Side-chain recognition between a minibinder and an HTH cro/C1-type protein

The starting design is a helical minibinder of 93 residues that settles into no reliable position on its target, an HTH cro/C1-type domain-containing protein from Nitrosomonadales. All structures and changes in binding described here are computed, not measured.

Target sequence: MNKGIAMKIPLNSASDVGKIVRATRKAQGLRQDDTAGSIGLSENFLGKVEKGNESVQWGKLFQAMKGLGIRVYLDVPDGIALQNNEQNQKNKP

Starting design: PERIRELAEWLREQLENIAEQLQRARGSRRRRRSARRRLRWILKQVAEVVEELPDPRIRRRARKLIRYIIESGDEKAIEEALEELIRLIEEEQ

This is the structural model for those sequences.
Amino acid sequence: MNKGIAMKIPLNSASDVGKIVRATRKAQGLRQDDTAGSIGLSENFLGKVEKGNESVQWGKLFQAMKGLGIRVYLDVPDGIALQNNEQNQKNKP
Amino acid sequence: PERIRELAEWLREQLENIAEQLQRARGSRRRRRSARRRLRWILKQVAEVVEELPDPRIRRRARKLIRYIIESGDEKAIEEALEELIRLIEEEQ
């Protein structure tokens, strides 16, 4: 079994994200209304996220994922994100 | 070593979330039940990783802390025990 911190799941669409959010909530035994209230979101918004609505606000989407303990990583080509980003600034001798 | 560091960071985030949810749940039995269910889920994830740590002394101490947290009803004691658990995991490098 893969025993890292969490499974890495490929994402191709908002529907994929919504399924993960829903599955994570259900794995924790939480109702949609209780989850939304605990993380500062409306039940309607969380429902849109779980259904894969493509028009949801990014900030609230990340709030939902963080509130459920979902961490997001991007698997990017080497060097692209770091050439003009803060990580390259830190490593300049 | 990267997986251990990621687990410690994830656990610190969950500690902050759980402490807030438990505080908010003091006036609601439904939210208190939800917060405790979330805490139990978090500890299940941690327990699986703890069993893969190479040092048996750290595994044993981590198991004791997890059991203590599950059995405790005191939010402050839970927070203190979670911070100690994080320190143990961070020492496993």

Each round makes one or more swaps in the working design, the best binder so far, and is judged against it. Target residues are always identified as such; all others are the binder's.

1. The bottom line on Arg31 to Leu is improved predicted binding. The binder now takes a defined position, with Leu31, in helix 2, against target Asp34 and Gly37. Glycine leaves the surface of a helix exposed, and a nonpolar side chain plausibly covers it better than a long, charged one. The swap is kept.

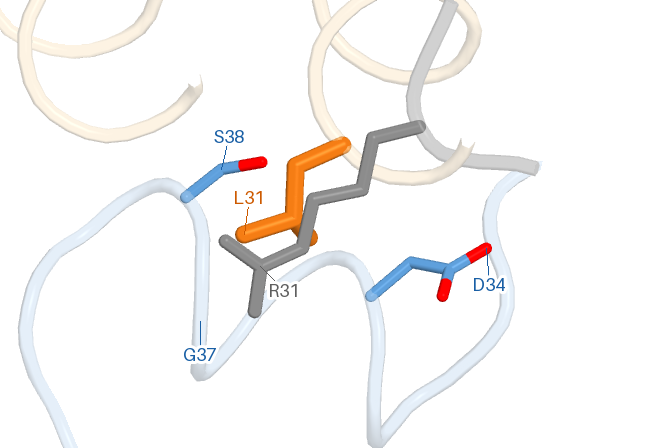
Arg31 to Leu beside target Asp34, Gly37 and Ser38, with the old side chain gray, the new one orange and target residues blue. Each close-up shows one of several predicted models, with close polar atoms joined by dashes; the description keeps to bonds found in a majority of the models.

2. If Arg36 to Leu, Arg37 to Lys and Glu52 to Gln are introduced into helix 2, binding is predicted to improve. Lys37 keeps arginine's packing against target Gly29 and Leu30 and adds a hydrogen bond to that glycine's backbone. Leu36 has no lasting contact, and Gln52 only grazes the target's N-terminus. Nearby, Arg38 trades a hydrogen bond to target Gly67 for one to target Ser38, and Trp41 meets target Ala27. No single swap can be credited, and all three are kept.

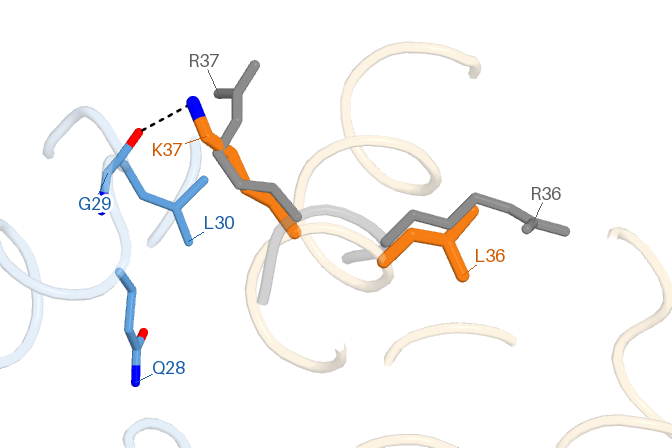
Arg37 to Lys and Arg36 to Leu, with target Gln28, Gly29 and Leu30.

3. The binder bearing Ala19 to Gly, Lys44 to Glu, Glu48 to Arg and Ala81 to Gly is predicted to stick better than the working design. Glu48 brushes target Lys3 beforehand, but none of the new residues steadily touches the target, and Lys37 and Val49 lose some packing. The contacts do not explain the gain. All four are carried forward.

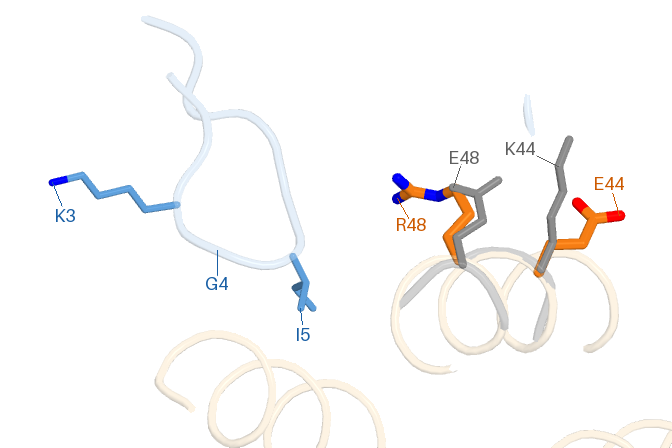
Glu48 to Arg and Lys44 to Glu, with target Lys3, Gly4 and Ile5.

4. The binder with Arg3 to Ala is expected to bind about as avidly as the working design. This helix 1 position loses most of its contact with target Gly4, which Val49 picks up. The long side chain seems dispensable, but the swap is not kept.

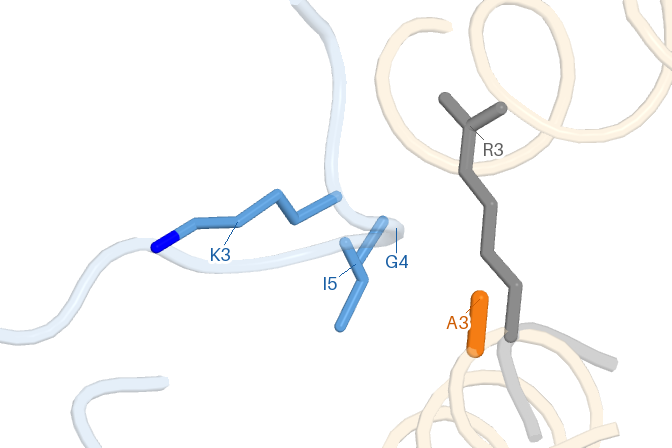
Arg3 to Ala, with target Lys3, Gly4 and Ile5.

5. For Arg3 to Ile, Leu7 to Ile and Glu16 to Gln, the bottom line is little change in predicted binding. Ile7 rests on target Ile5 as leucine does, while positions 3 and 16 let go of target Gly4 and Lys66, respectively. Those contacts appear minor, and the working design stands.

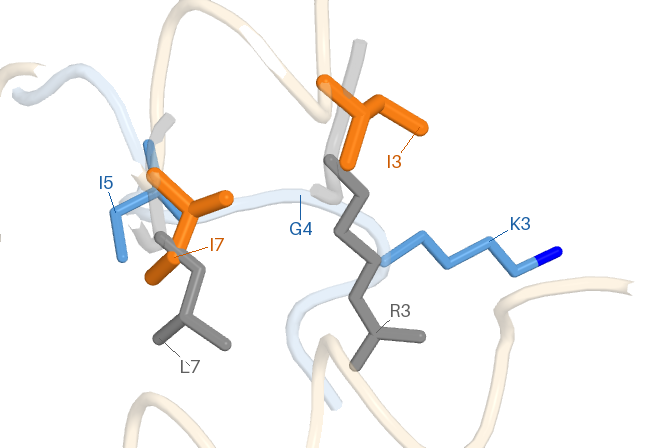
Arg3 to Ile and Leu7 to Ile, with target Lys3, Gly4 and Ile5.

6. If Arg3 to Ala, Lys37 to Arg, Arg38 to Gly and Ile42 to Val are introduced, binding is predicted to weaken. Arg38 hydrogen-bonds to target Gln28 and Ser38 and lies against target Leu30, whereas glycine scarcely reaches the surface. Position 37 also loses its bond to target Gly29. Removing Arg38 is a likely cause, though it is not tested alone. The set is dropped.

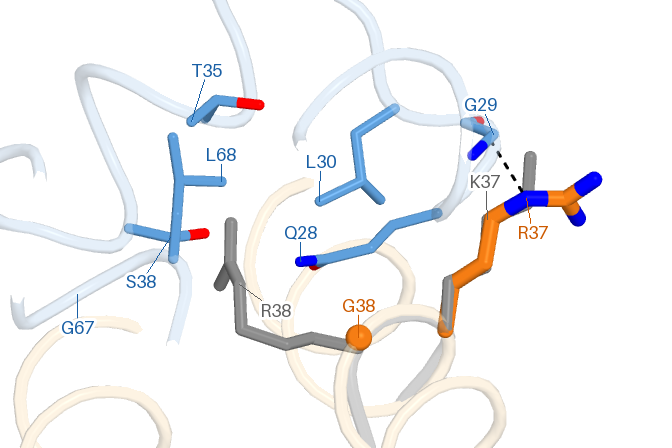
Arg38 to Gly and Lys37 to Arg, with target residues including Gln28, Gly29, Leu30 and Ser38.

7. The binder bearing Arg3 to Ile, Arg24 to Phe and Leu31 to Ala is predicted to stick far worse than the working design. In helix 1, Phe24 lies against target Ile39 and Gly40 but cannot replace arginine's hydrogen bond to the backbone of target Ser38. Ala31 falls short of target Gly37. Since Ile3 is tolerated in round 5, these losses probably dominate, despite a new salt bridge from Arg30 to target Asp33. None is kept.

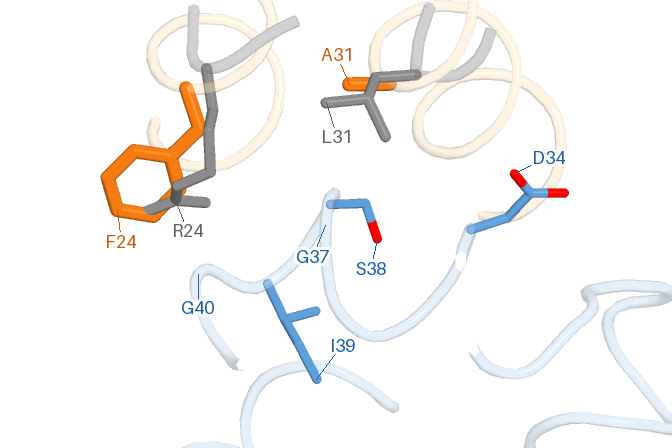
Arg24 to Phe and Leu31 to Ala, with target Asp34 and Gly37 through Gly40.

8. With Arg3 to Ala and Ile4 to Val, the binder is expected to bind about as avidly as before. Contact with target Gly4 again fades, and neither residue at position 4 engages the target. The working design stays.

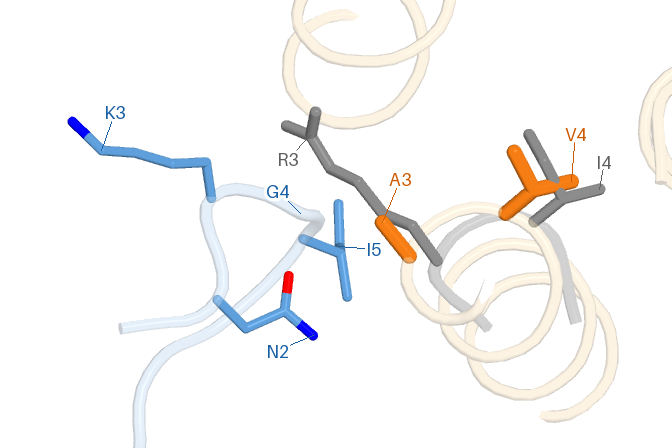
Arg3 to Ala and Ile4 to Val, with target Asn2 through Ile5.

9. The bottom line on Ile58 to Leu is that predicted binding is essentially unaffected. This helix 3 position makes no stable target contact with either isomer, and the swap is set aside.

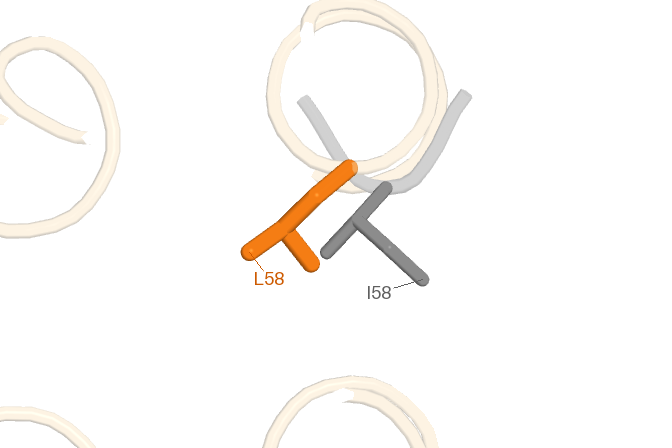
Ile58 to Leu, with no target residue near enough to draw.

10. If Leu7 to Met, Glu13 to Asp, Lys37 to Asn and Arg48 to Glu are introduced, predicted binding weakens sharply. Met7 still meets target Ile5, and Glu48 gains contact with target Lys3. Asp13 keeps the salt bridge to target Arg71 but no longer packs against it. Asn37 loses the bond to target Gly29 and only skims target Leu30. Shorter reach at positions 13 and 37 may be responsible, although the effects cannot be separated. The set is discarded.

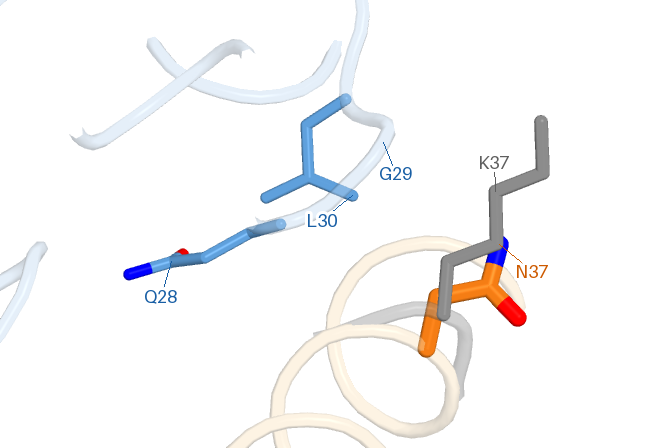
Lys37 to Asn, with target Gln28, Gly29 and Leu30.

11. The binder bearing Trp10 to Tyr and Leu31 to Tyr is modelled to stick about as well as the working design. Like tryptophan, Tyr10 contacts target Ile5 and Arg71 and hydrogen-bonds to the backbone of target Gly69. Tyr31 still covers target Gly37 and extends to target Ser38. Each ring seems to do its predecessor's job, but neither is adopted.

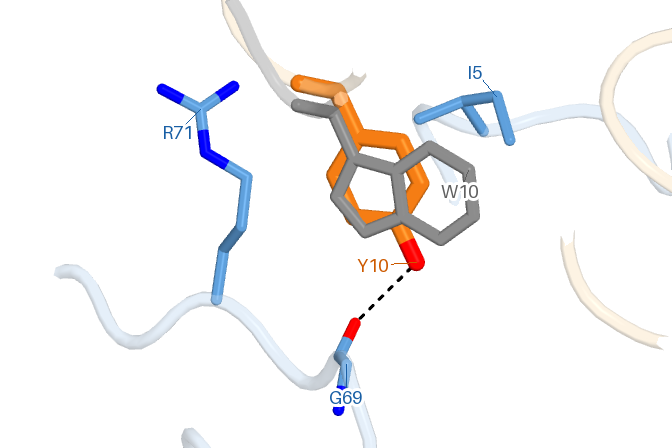
Trp10 to Tyr, with target Ile5, Gly69 and Arg71.

12. The binder with Ala35 to Val and Ile58 to Leu is expected to bind more avidly than the working design. Val35, in helix 2, lightly touches target Ser38, where alanine has no steady contact. Arg38 gains packing against target Ile39, while Lys37 loses its bond to target Gly29. Leu58 remains outside the interface and is neutral alone in round 9, so valine probably supplies the gain, perhaps by adjusting its neighbours' fit. Both swaps are kept.

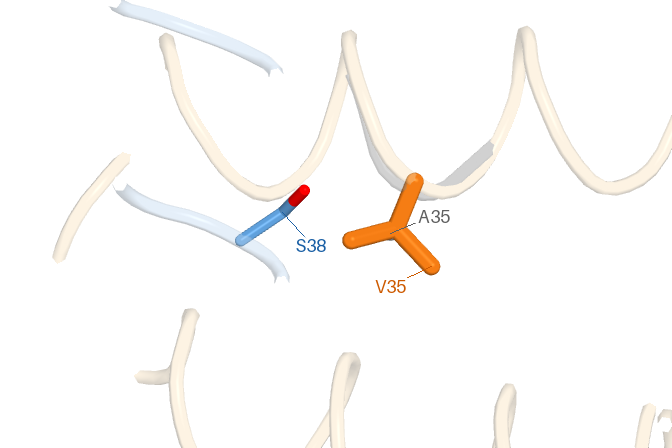
Ala35 to Val, with target Ser38.

13. For Gln93 to Leu, the upshot is much the same predicted binding. Polar or nonpolar, this C-terminal residue finds no lasting partner on the target. Glutamine stays.

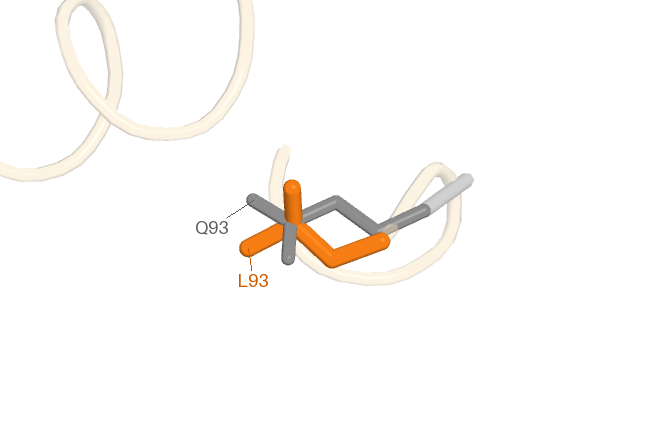
Gln93 to Leu, with no target residue close enough to show.

14. If Asn17 to Gln is introduced into helix 1, binding is predicted to stay about the same. The longer amide lies against target Lys66 and Gly67 but gives up asparagine's bond to that lysine's backbone. Arg24 and Lys37 gain backbone hydrogen bonds while Arg38 and Trp41 lose contacts, so the changes may cancel. Asn17 is retained.

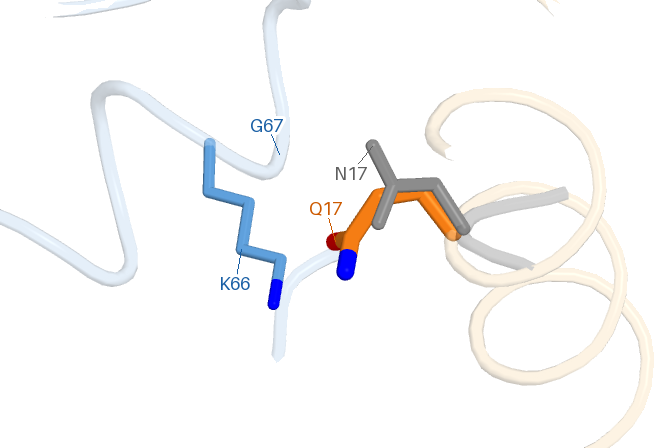
Asn17 to Gln, with target Lys66 and Gly67.

15. The binder bearing Glu13 to Tyr is predicted to hold on about as well as the working design. The salt bridge to target Arg71 disappears, but the ring lies along target Gly69 through Arg71 and the tyrosine bonds to the backbone of target Ile70. Neighbouring Trp10 loses contacts with the same loop. The trade appears even, and Glu13 stays.

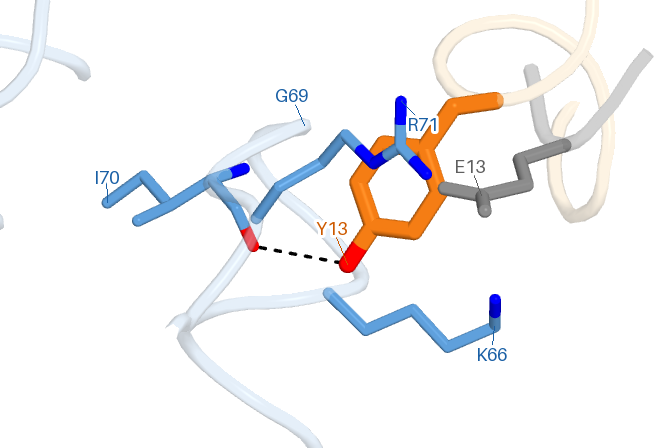
Glu13 to Tyr, with target Lys66, Gly69, Ile70 and Arg71.

16. With Asn17 to Gln, Pro54 to Arg and Ile70 to Lys, the binder is expected to bind about as avidly as before. Gln17 repeats the exchange of round 14, and the new charges, in a loop and in helix 3, find no steady partners on the target. None is carried forward.

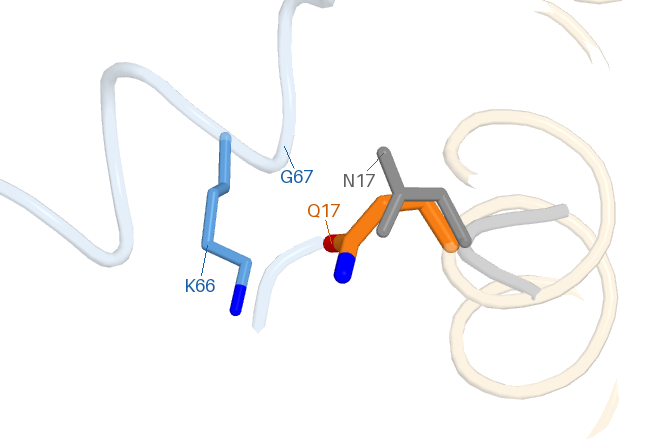
Asn17 to Gln, beside target Lys66 and Gly67.

17. The bottom line on Gln14 to Ala, Arg24 to Tyr, Leu31 to Gln and Lys37 to Ser is far poorer predicted binding. Tyr24 loses arginine's hold on target Ser38 through Gly40, and Gln31 gives up leucine's packing against target Asp34 and Gly37. Ser37 leaves target Leu30 for a bond to the backbone of target Gln28, while Ala14 sheds only a faint contact. As in round 7, positions 24 and 31 are suspects, though neither is isolated. The set is dropped.

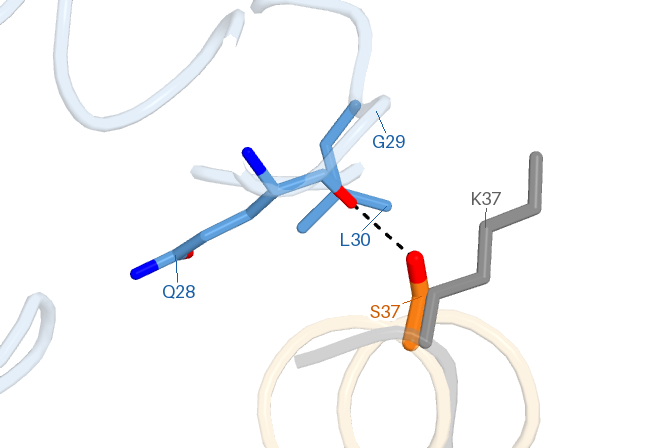
Lys37 to Ser, with target Gln28, Gly29 and Leu30.

18. If Gln21 to Ser, Arg24 to Thr and Arg38 to Ile are introduced, binding is predicted to weaken greatly. The hydrogen bond from position 21 moves from the backbone of target Gly67 to that of target Ser38, and Thr24 merely grazes target Gly37. Ile38 still contacts target Gln28 and Leu30, but its side chain cannot form hydrogen bonds. The shorter residues probably lack the arginines' combination of reach and donor groups. None is kept.

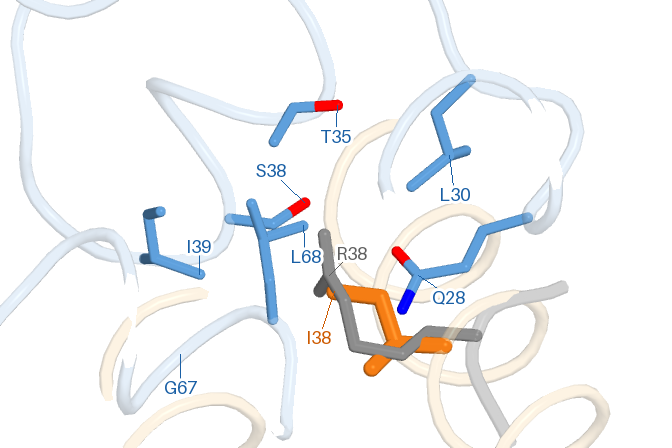
Arg38 to Ile, with target residues including Gln28, Leu30, Ser38 and Ile39.

19. The binder bearing Leu7 to Ala is predicted to stick about as well as the working design. Even a methyl group reaches target Ile5, and Glu20 gains a salt bridge to target Lys66. Bulk seems unnecessary here, but the swap is not adopted.

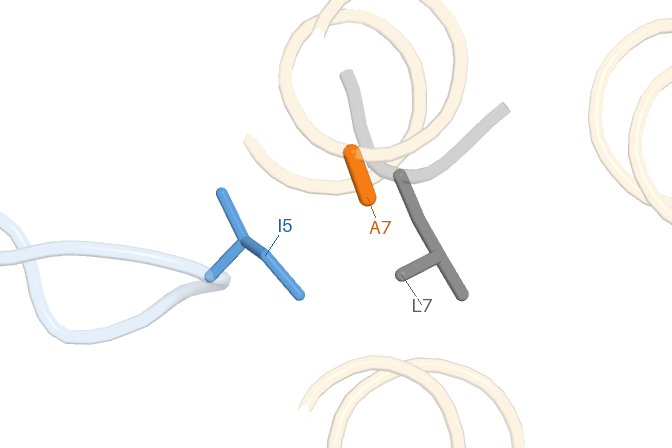
Leu7 to Ala, with target Ile5.

The best design overall emerges in round 12 and carries the swaps of rounds 1, 2, 3 and 12. It is predicted to bind far better than the start, through a confidently modelled interface.

Final design: PERIRELAEWLREQLENIGEQLQRARGSRRLRRSVLKRLRWILEQVARVVEQLPDPRLRRRARKLIRYIIESGDEKAIEEGLEELIRLIEEEQ

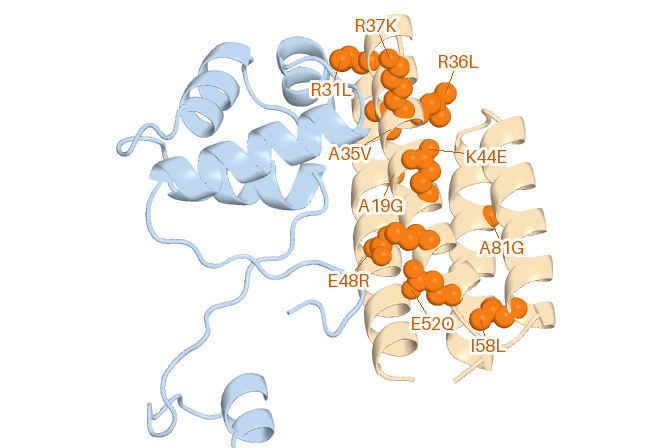
The final complex, with the target pale blue, the binder pale orange and side chains that differ from the start as orange spheres.

The predictions favor an interface built on helices 1 and 2, with long hydrogen-bond donors around target Ser38. Arg24 bonds to that serine's backbone, while Arg38 links its side chain with target Gln28 and lies against target Leu30 and Ile39. Position 31 suits a sizeable, largely nonpolar cover for target Gly37, position 35 suits valine, and position 37 suits a side chain long enough to rest on target Leu30. Trp41, against target Thr24, Ala27 and Gln28, and Arg30, paired with target Asp34, extend this face but are never varied.

Along helix 1, the favored design places an aromatic donor at position 10 to reach target Gly69, Glu9 and Glu13 beside target Arg71, and amides at positions 17 and 21 against the backbone of target Lys66 and Gly67. Positions 3 and 7 are permissive, and position 13 also accepts tyrosine. The swaps to avoid are those that remove Arg24 or Arg38, shorten Lys37, or put alanine or glutamine at position 31, although each is seen to lower predicted binding only in company with other swaps.